Researcher: A methionine sits just past the end of a helix, with leucines on one side and polar loop residues on the other. It marks our site on a pyridoxamine 5'-phosphate oxidase N-terminal domain-containing protein from Alcaligenaceae.

The target sequence is: MKSNTDTNSNTDMLALTPEIDRLHHECLSLIMATTNATQAPCASYTPFAYLDGKFYVLVSGLAVHGKNLKTLPELDILLIEDESKTRNIYARLRLNYRAAVSPVEKGTAEHAQALALLTEKAGKTVTLLDSMNDFTWYCLTPLLGTLVQGFGKAFVFDPADLSGGAVQLNETNIEQFR

The starting design, a 75-residue minibinder, is: REEVIRVLRGMSDERLAAFADMVRNLRKYFAGKDPSDPENVQLIRDVLEVFFQEQVVSDETIDEMVEAIVEYLKQ

Structure prediction before any mutation:
């Protein structure tokens, strides 16, 4: 019997969906990796609303990450299990997305939906921030997802088409996904 | 109160305009409401804390700003 590491390493997304959904619904904030025009990195976080496969954030244009988002076409975001729930700190459940960045115009239906969801999640502070001129809405659209479930269990998937399953990363294929 | 004035005077024109905009929106939001209600005081504080999250401003200075804003909104 021949060993085949090709499509047989693919995982049905049904096996991964419970933990992906848990991260989407239980995380209050996401971590962002952004850069400025000279490639200086910025690690930051922000509360988010999740709707129809997309993340919505409200950030100040006066903050570093807000300045970076004005000019970035893409970023990485991270959803990660709280440290208090992790038995082995080197094996935290986490979900990374490469995502496209687009602004959301205030007064649109998309804005109203994002505002309602984020206010429900994070409270009346959101309503006040939304009214402030320096706060801007961004939609972060996932382009590539990576779920890590501990040691040796990293899975890459297409967030726009879950029917294609996930590819478990190994030493043979890891460079394809850099 | 001197520290509050010092913080405000140290702001760029852009940041001071954003602070003024914040205060205008707080007044609009609390029109017809009691800003001294504990829940509303906390909301004012939460907004100030977001505004100053990347700044070095003491808790005492934030407390004084909250008090001043509540007093202003009651007028």
């Amino acid at each position: 019997m021949k060993s085949n590491t090709d499509t047989n390493s693919n995982t049905d997304m049904l096996a991964l969906t419970p933990e992906i959904d848990r991260l989407h619904h239980e995380c209050l904030s996401l971590i962002m990796a952004t850069t400025n025009a000279t490639q200086a990195p910025c690690a930051s976080y922000t509360p988010f609303a999740y709707l129809d496969g997309k993340f919505y954030v409200l950030v100040s244009g006066l903050a570093v990450h807000g300045k970076n988002l004005k000019t970035l076409p893409e970023l990485d975001i991270l959803l990660i299990e709280d440290e208090s729930k992790t038995r082995n700190i080197y094996a935290r459940l986490r979900l990374n997305y490469r995502a496209a960045v687009s602004p959301v115009e205030k007064g649109t239906a998309e804005h109203a939906q994002a505002l309602a969801l984020l206010t429900e999640k994070a409270g009346k502070t959101v309503t006040l921030l939304d009214s402030m001129n320096d706060f801007t809405w961004y939609c972060l659209t996932p382009l590539l997802g990576t779920l890590v479930q501990g040691f040796g269990k990293a899975f890459v998937f297409d967030p726009a088409d879950l029917s294609g399953g996930a590819v478990q990363l190994n030493e043979t294929n890891i460079e394809q996904f850099r | 109160r001197e520290e509050v004035i010092r913080v405000l005077r140290g702001m760029s024109d852009e940041r001071l305009a954003a602070f003024a905009d914040m205060v205008r929106n707080l007044r609009k939001y609390f029109a017809g409401k009691d800003p001294s209600d504990p829940e509303n005081v906390q909301l004012i504080r939460d907004v100030l804390e977001v505004f100053f999250q990347e700044q070095v401003v003491s808790d005492e200075t934030i407390d004084e700003m909250v008090e001043a804003i509540v007093e202003y909104l009651k007028q």

Modeller: That methionine is the target's M132, and the binder's M22 rests against it. The binder meets the site mainly through helices 2 and 3. All structures and binding outcomes here are computed, with no measurement behind them.

Researcher: The first trial is E39I+E54S. Binder E39, in helix 3, forms a salt bridge with target K124, and loop residue E54 lies against target A63. Would this be a predicted step backward?

Modeller: Yes, predicted binding worsens. Neither new residue keeps a lasting contact, and binder V50 loses target F135. Losing the charge pair may matter, but so may shortening the loop side chain.

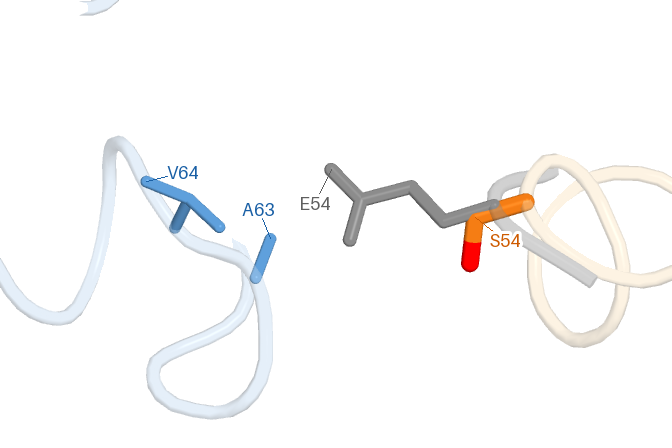
E54S near target A63 and V64, with the old side chain gray, the new one orange and target residues blue. The close-ups each come from a single predicted structure, whose polar contacts are dashed; the text goes by what most predictions agree on, which may be fewer bonds.

Researcher: In helix 2, R15 grazes target L62, while D21 hydrogen-bonds to the backbone of target N133, close to the like-charged D134. In which direction does R15Y+D21S push predicted binding?

Modeller: Steeply downward. Y15 sits more firmly on L62, but S21 hardly reaches N133. Serine may be too short for that hydrogen bond, though the tyrosine could share the blame.

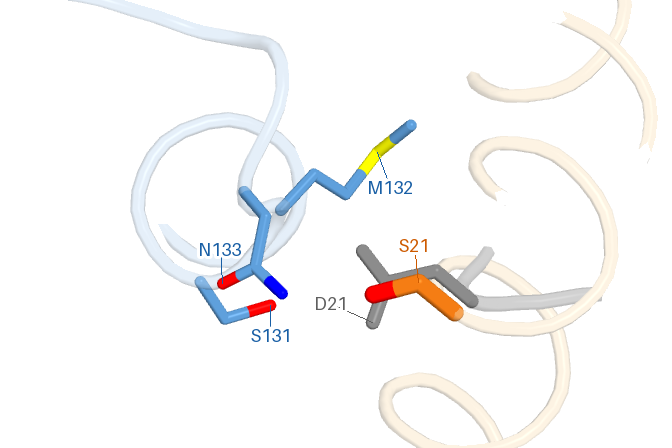
D21S beside target S131, M132 and N133.

Researcher: E14, in helix 2, leans on target L62, and L43, in helix 3, covers target K124, T125 and L128. Is E14Q+L43A a predicted upgrade or downgrade?

Modeller: A large downgrade. Q14 still meets L62, but A43 reaches only K124. Binder N40 and D46 gain hydrogen bonds to target K124 and T125, while binder N25 loses one to target S131. The lost leucine packing is the likelier cause, although neither swap appears alone.

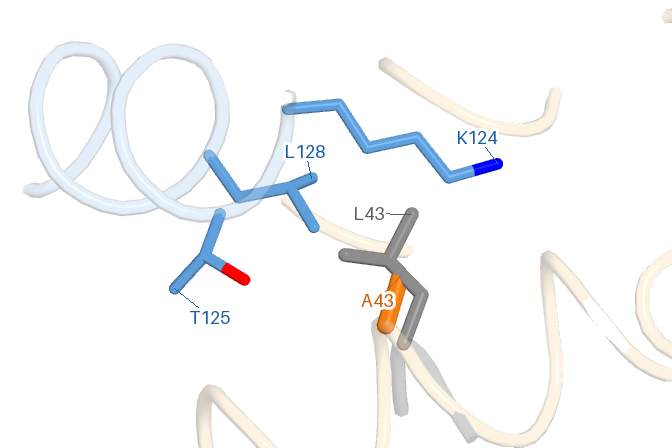
L43A facing target K124, T125 and L128.

Researcher: N25, in helix 2, hydrogen-bonds to both the backbone and side chain of target S131. Would N25K be a step backward?

Modeller: No, a predicted step forward, and it becomes the current lead. K25 keeps the backbone bond, trades the other for one to target N133, and lies along S131 and M132. Binder V47 now reaches M132 too. Lysine probably suits this spot because its long carbon chain can cover methionine while its amine reaches a polar partner.

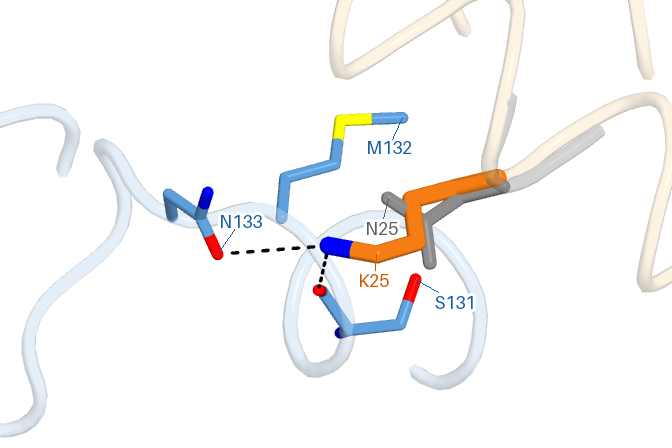
N25K alongside target S131, M132 and N133.

Researcher: In the current lead, D21 bonds to the side chain of target N133 as well as its backbone, and Y29, also in helix 2, rests on target L128. Which way does D21I+Y29D push predicted binding?

Modeller: Far downward, and the binder's placement becomes too uncertain to describe contacts. Isoleucine's side chain cannot hydrogen-bond, and aspartate puts charge where an aromatic ring met leucine. Either could be responsible.

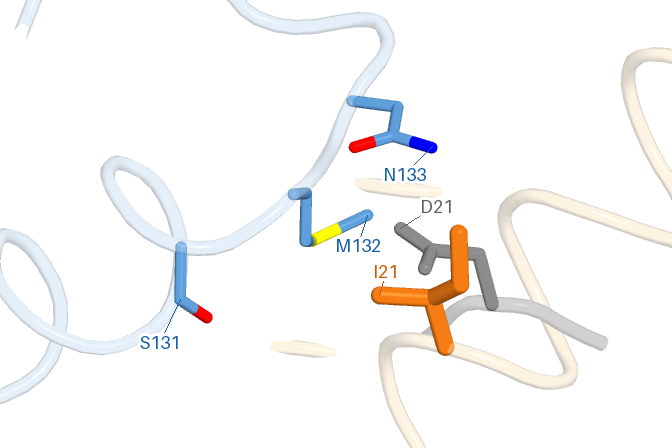
D21I with target S131, M132 and N133.

Researcher: R1, at the binder's N-terminus, has no regular partner on the target, and L26, in helix 2, touches target L128. Is R1S+L26F an upgrade or a downgrade?

Modeller: A predicted upgrade, so both swaps join K25 in the current lead. S1 makes no lasting contact, and F26 meets the same L128. A broader ring may fit that leucine better, but the contacts don't explain the gain or show which swap provides it.

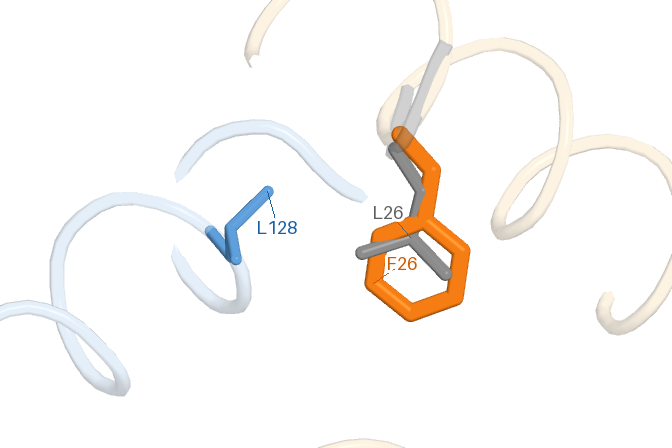
L26F against target L128.

Researcher: K25 spans target S131, M132 and N133, and V47, in helix 3, touches target L128 and M132. Would K25D+V47F set the binder back?

Modeller: Yes, predicted binding worsens sharply. F47 adds target L129 and F135, and binder F26, Y29 and D46 gain contacts too. But D25 leaves S131, keeping M132 and bonding to the N133 backbone. Binder D21 loses its bonds to N133, and binder A18 leaves target D134. The bulky ring or the reversed charge may displace helix 2 from the loop.

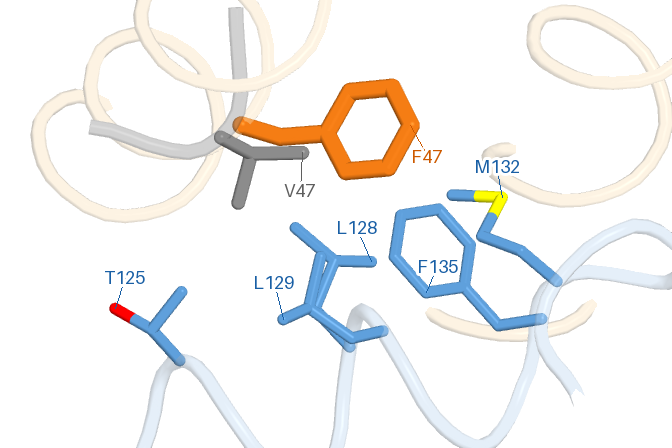
V47F among target T125, L128, L129, M132 and F135.

Researcher: R6, in helix 1, and E71, in helix 4, have no consistent contact with the target. Where does R6A+E71A send predicted binding?

Modeller: Nowhere; it stays about level, and the current lead stands. The alanines don't engage the target either, so these charges probably contribute little to the interface.

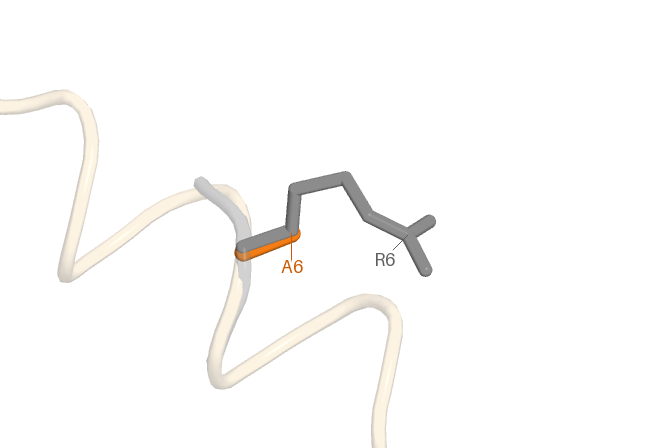
R6A, with no target residue near enough to draw.

Researcher: Q53, in the loop after helix 3, holds nothing on the target. Is Q53E an upgrade or a downgrade?

Modeller: Neither; the prediction is a sideways move, and it isn't kept. E53 only brushes target Y45, apparently too lightly to matter.

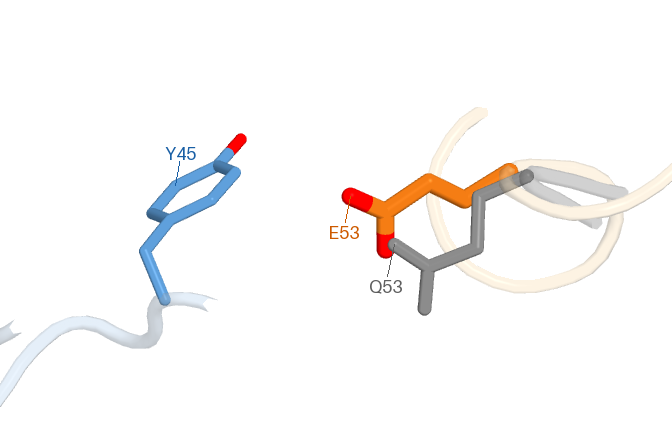
Q53E near target Y45.

Researcher: A18, in helix 2, sits against target D134. Would A18G be a step backward?

Modeller: No, in the predictions it is more like standing still, so A18 stays. Glycine keeps just a faint contact with D134, which suggests the methyl group adds little.

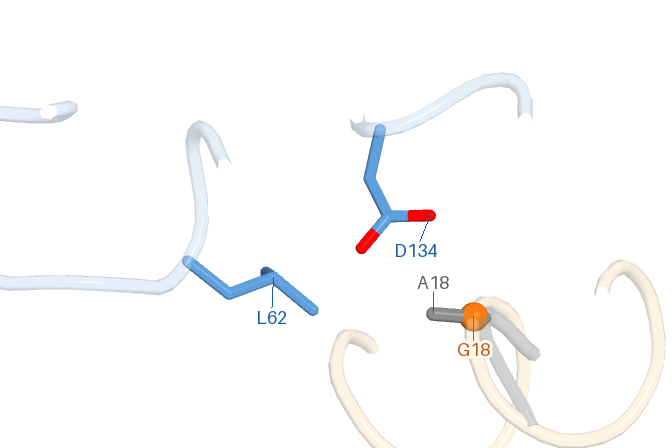
A18G with target L62 and D134.

Researcher: R9, in helix 1, has no settled target partner. In which direction does R9Q push predicted binding?

Modeller: Neither way, and the current lead is unchanged. Q9 also stays off the target, so a positive charge seems unnecessary there.

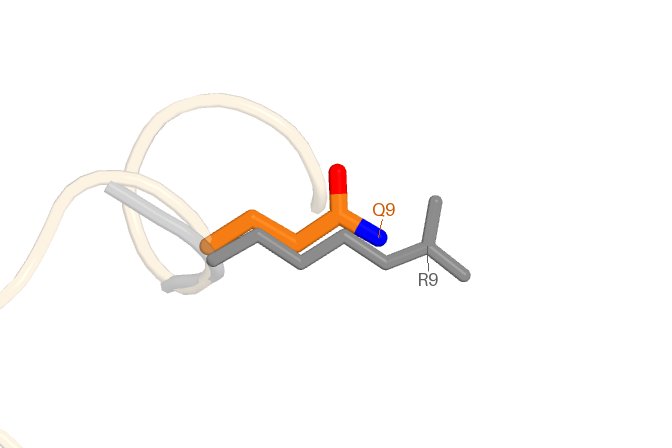
R9Q, with no target residue within drawing range.

Researcher: R9Q+A18G combines those swaps, replacing the unengaged arginine and the alanine beside target D134. Upgrade or downgrade?

Modeller: Another sideways move in predicted binding, and not carried forward. Q9 remains free and G18 skims D134, just as they do separately.

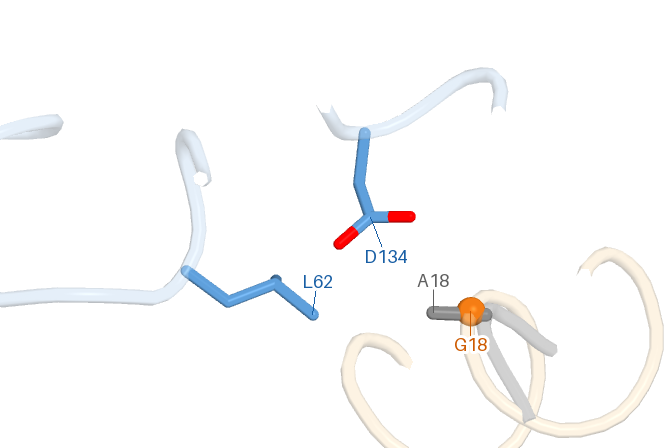
A18G near target L62 and D134 in the paired variant.

Researcher: K25 hydrogen-bonds to target S131 and N133, and V50, in helix 3, nestles against target L129 and F135. Would K25T+V50D cost the binder ground?

Modeller: Yes, predicted binding falls a long way. T25 touches S131 and M132 but makes neither hydrogen bond. D50 scarcely reaches L129 and F135, though binder V47 picks up L129. Threonine probably lacks the reach, and a carboxylate is a poor match for an oily patch; their shares can't be separated.

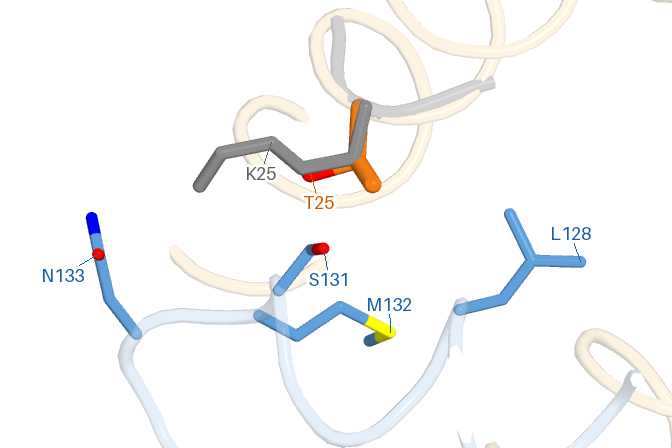
K25T beside target L128, S131, M132 and N133.

Researcher: M11, in the loop before helix 2, and K74, in helix 4, keep no hold on the target. Which way does M11L+K74Q move predicted binding?

Modeller: It stays put, as does the current lead. Neither replacement engages the target. Binder R15 gains a hydrogen bond to the backbone of target L62, without evident benefit.

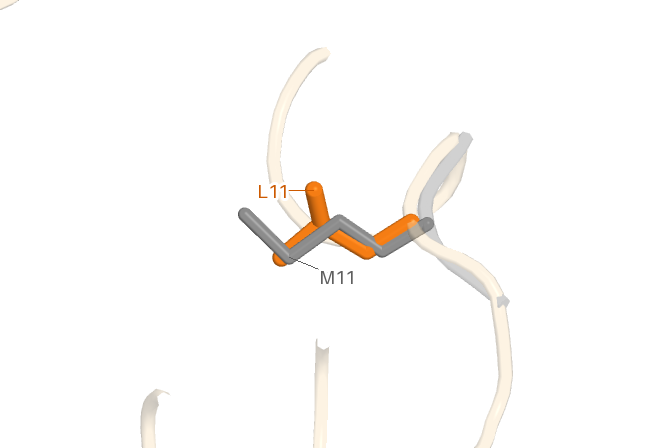
M11L, with no target residue close enough to show.

Researcher: Take D21, bonded to target N133, and V50, against target L129 and F135. Is D21G+V50F an upgrade or a downgrade?

Modeller: A severe predicted downgrade. G21 lets go of the target, and binder K25 loses its bond to N133 as well. F50 keeps the valine's partners. Undoing the bonds around N133 is a plausible cause, though the larger ring may also fit poorly.

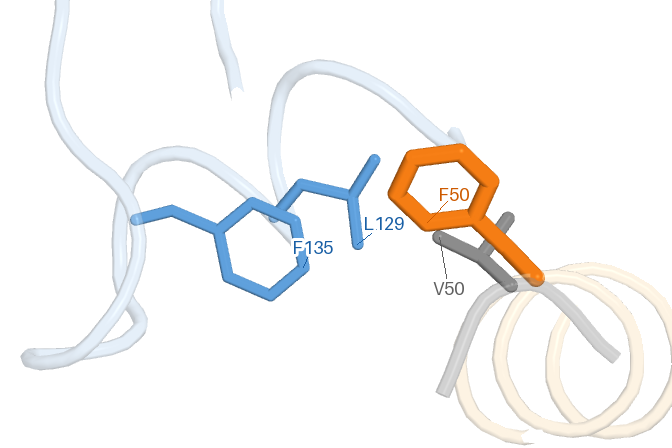
V50F against target L129 and F135.

Researcher: In the current lead, R15 lies against target L62, and L43 covers target K124, T125 and L128. Would R15I+L43E be a step backward?

Modeller: Yes, a big one in predicted binding. I15 only grazes L62. E43 forms a salt bridge with K124 and still touches L128, but loses T125. Along with the alanine variant, this suggests that position 43 needs nonpolar bulk, although both come with a second swap.

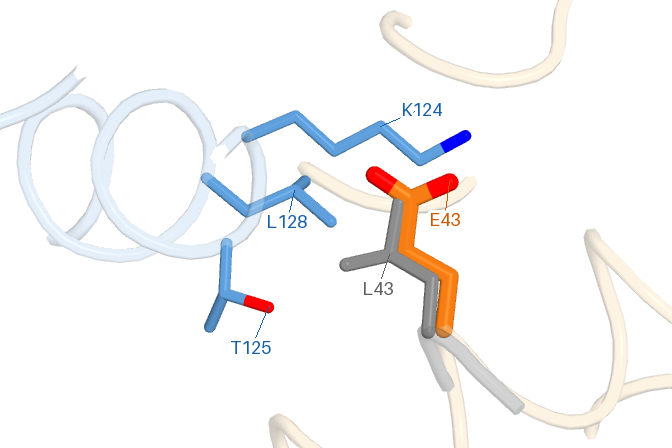
L43E facing target K124, T125 and L128.

Researcher: A18 touches target D134, and F26 touches target L128. In which direction does A18N+F26Y push predicted binding?

Modeller: Strongly downward. Both replacements keep those partners, and binder D21 is no longer close to the like-charged D134, so the contacts offer no clear explanation. Asparagine might crowd a spot where alanine and glycine fit, or tyrosine might bury a hydroxyl without a partner.

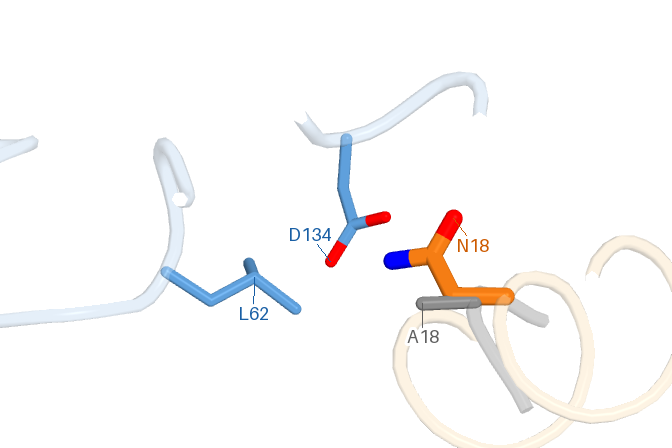
A18N with target L62 and D134.

Researcher: R24 is in helix 2 but has no lasting target contact. Is R24E an upgrade or a downgrade?

Modeller: Neither; predicted binding is about the same, and the swap isn't kept. E24 doesn't engage the target either, which probably explains why reversing the charge is tolerated.

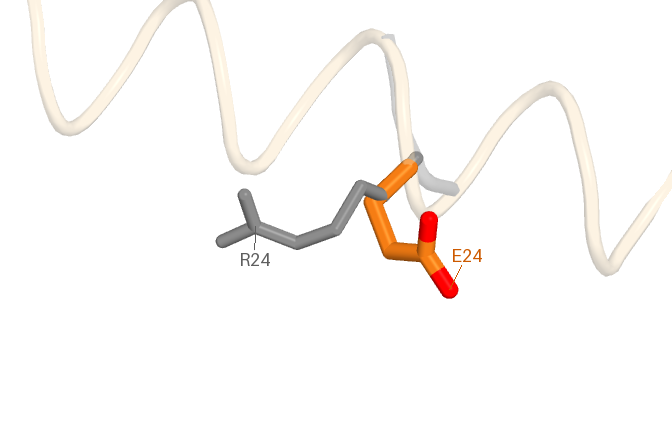
R24E, with no target residue close enough to draw.

Researcher: Which design comes out best overall?

Modeller: The one carrying R1S+N25K+L26F. It is predicted to bind far better than the starting design, and its modelled interface is confident.

Its sequence is: SEEVIRVLRGMSDERLAAFADMVRKFRKYFAGKDPSDPENVQLIRDVLEVFFQEQVVSDETIDEMVEAIVEYLKQ

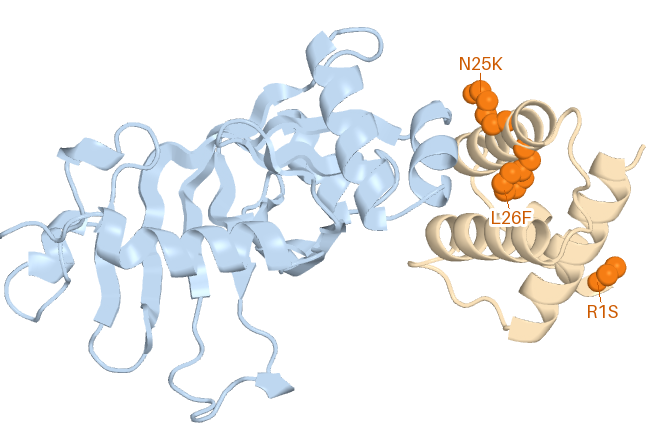
The whole final complex, with the target pale blue, the binder pale orange and side chains that differ from the start as orange spheres.

Researcher: So what does this target want from a binder?

Modeller: The predictions favor nonpolar cover for target L128, L129, M132 and F135. The binder supplies it with M22, F26 and Y29 from helix 2, and L43, V47 and V50 from helix 3. Beside that patch, they favor hydrogen bonds to target S131 and N133, from a long lysine at binder position 25 and an aspartate at 21. At the edges, binder E39 pairs with target K124, E54 meets target A63 and V64, and E14 and R15 lie against target L62. Position 18 appears to suit a small residue.

The predictions argue against acids at binder positions 29, 43 and 50, alanine at 43, losing the aspartate at 21, or shortening the lysine at 25. Larger rings at 47 and 50 and tyrosine at 26 also appear only in poorer designs. These warnings all come from paired swaps, so they are inferences; N25K is the only predicted gain traced to a single change.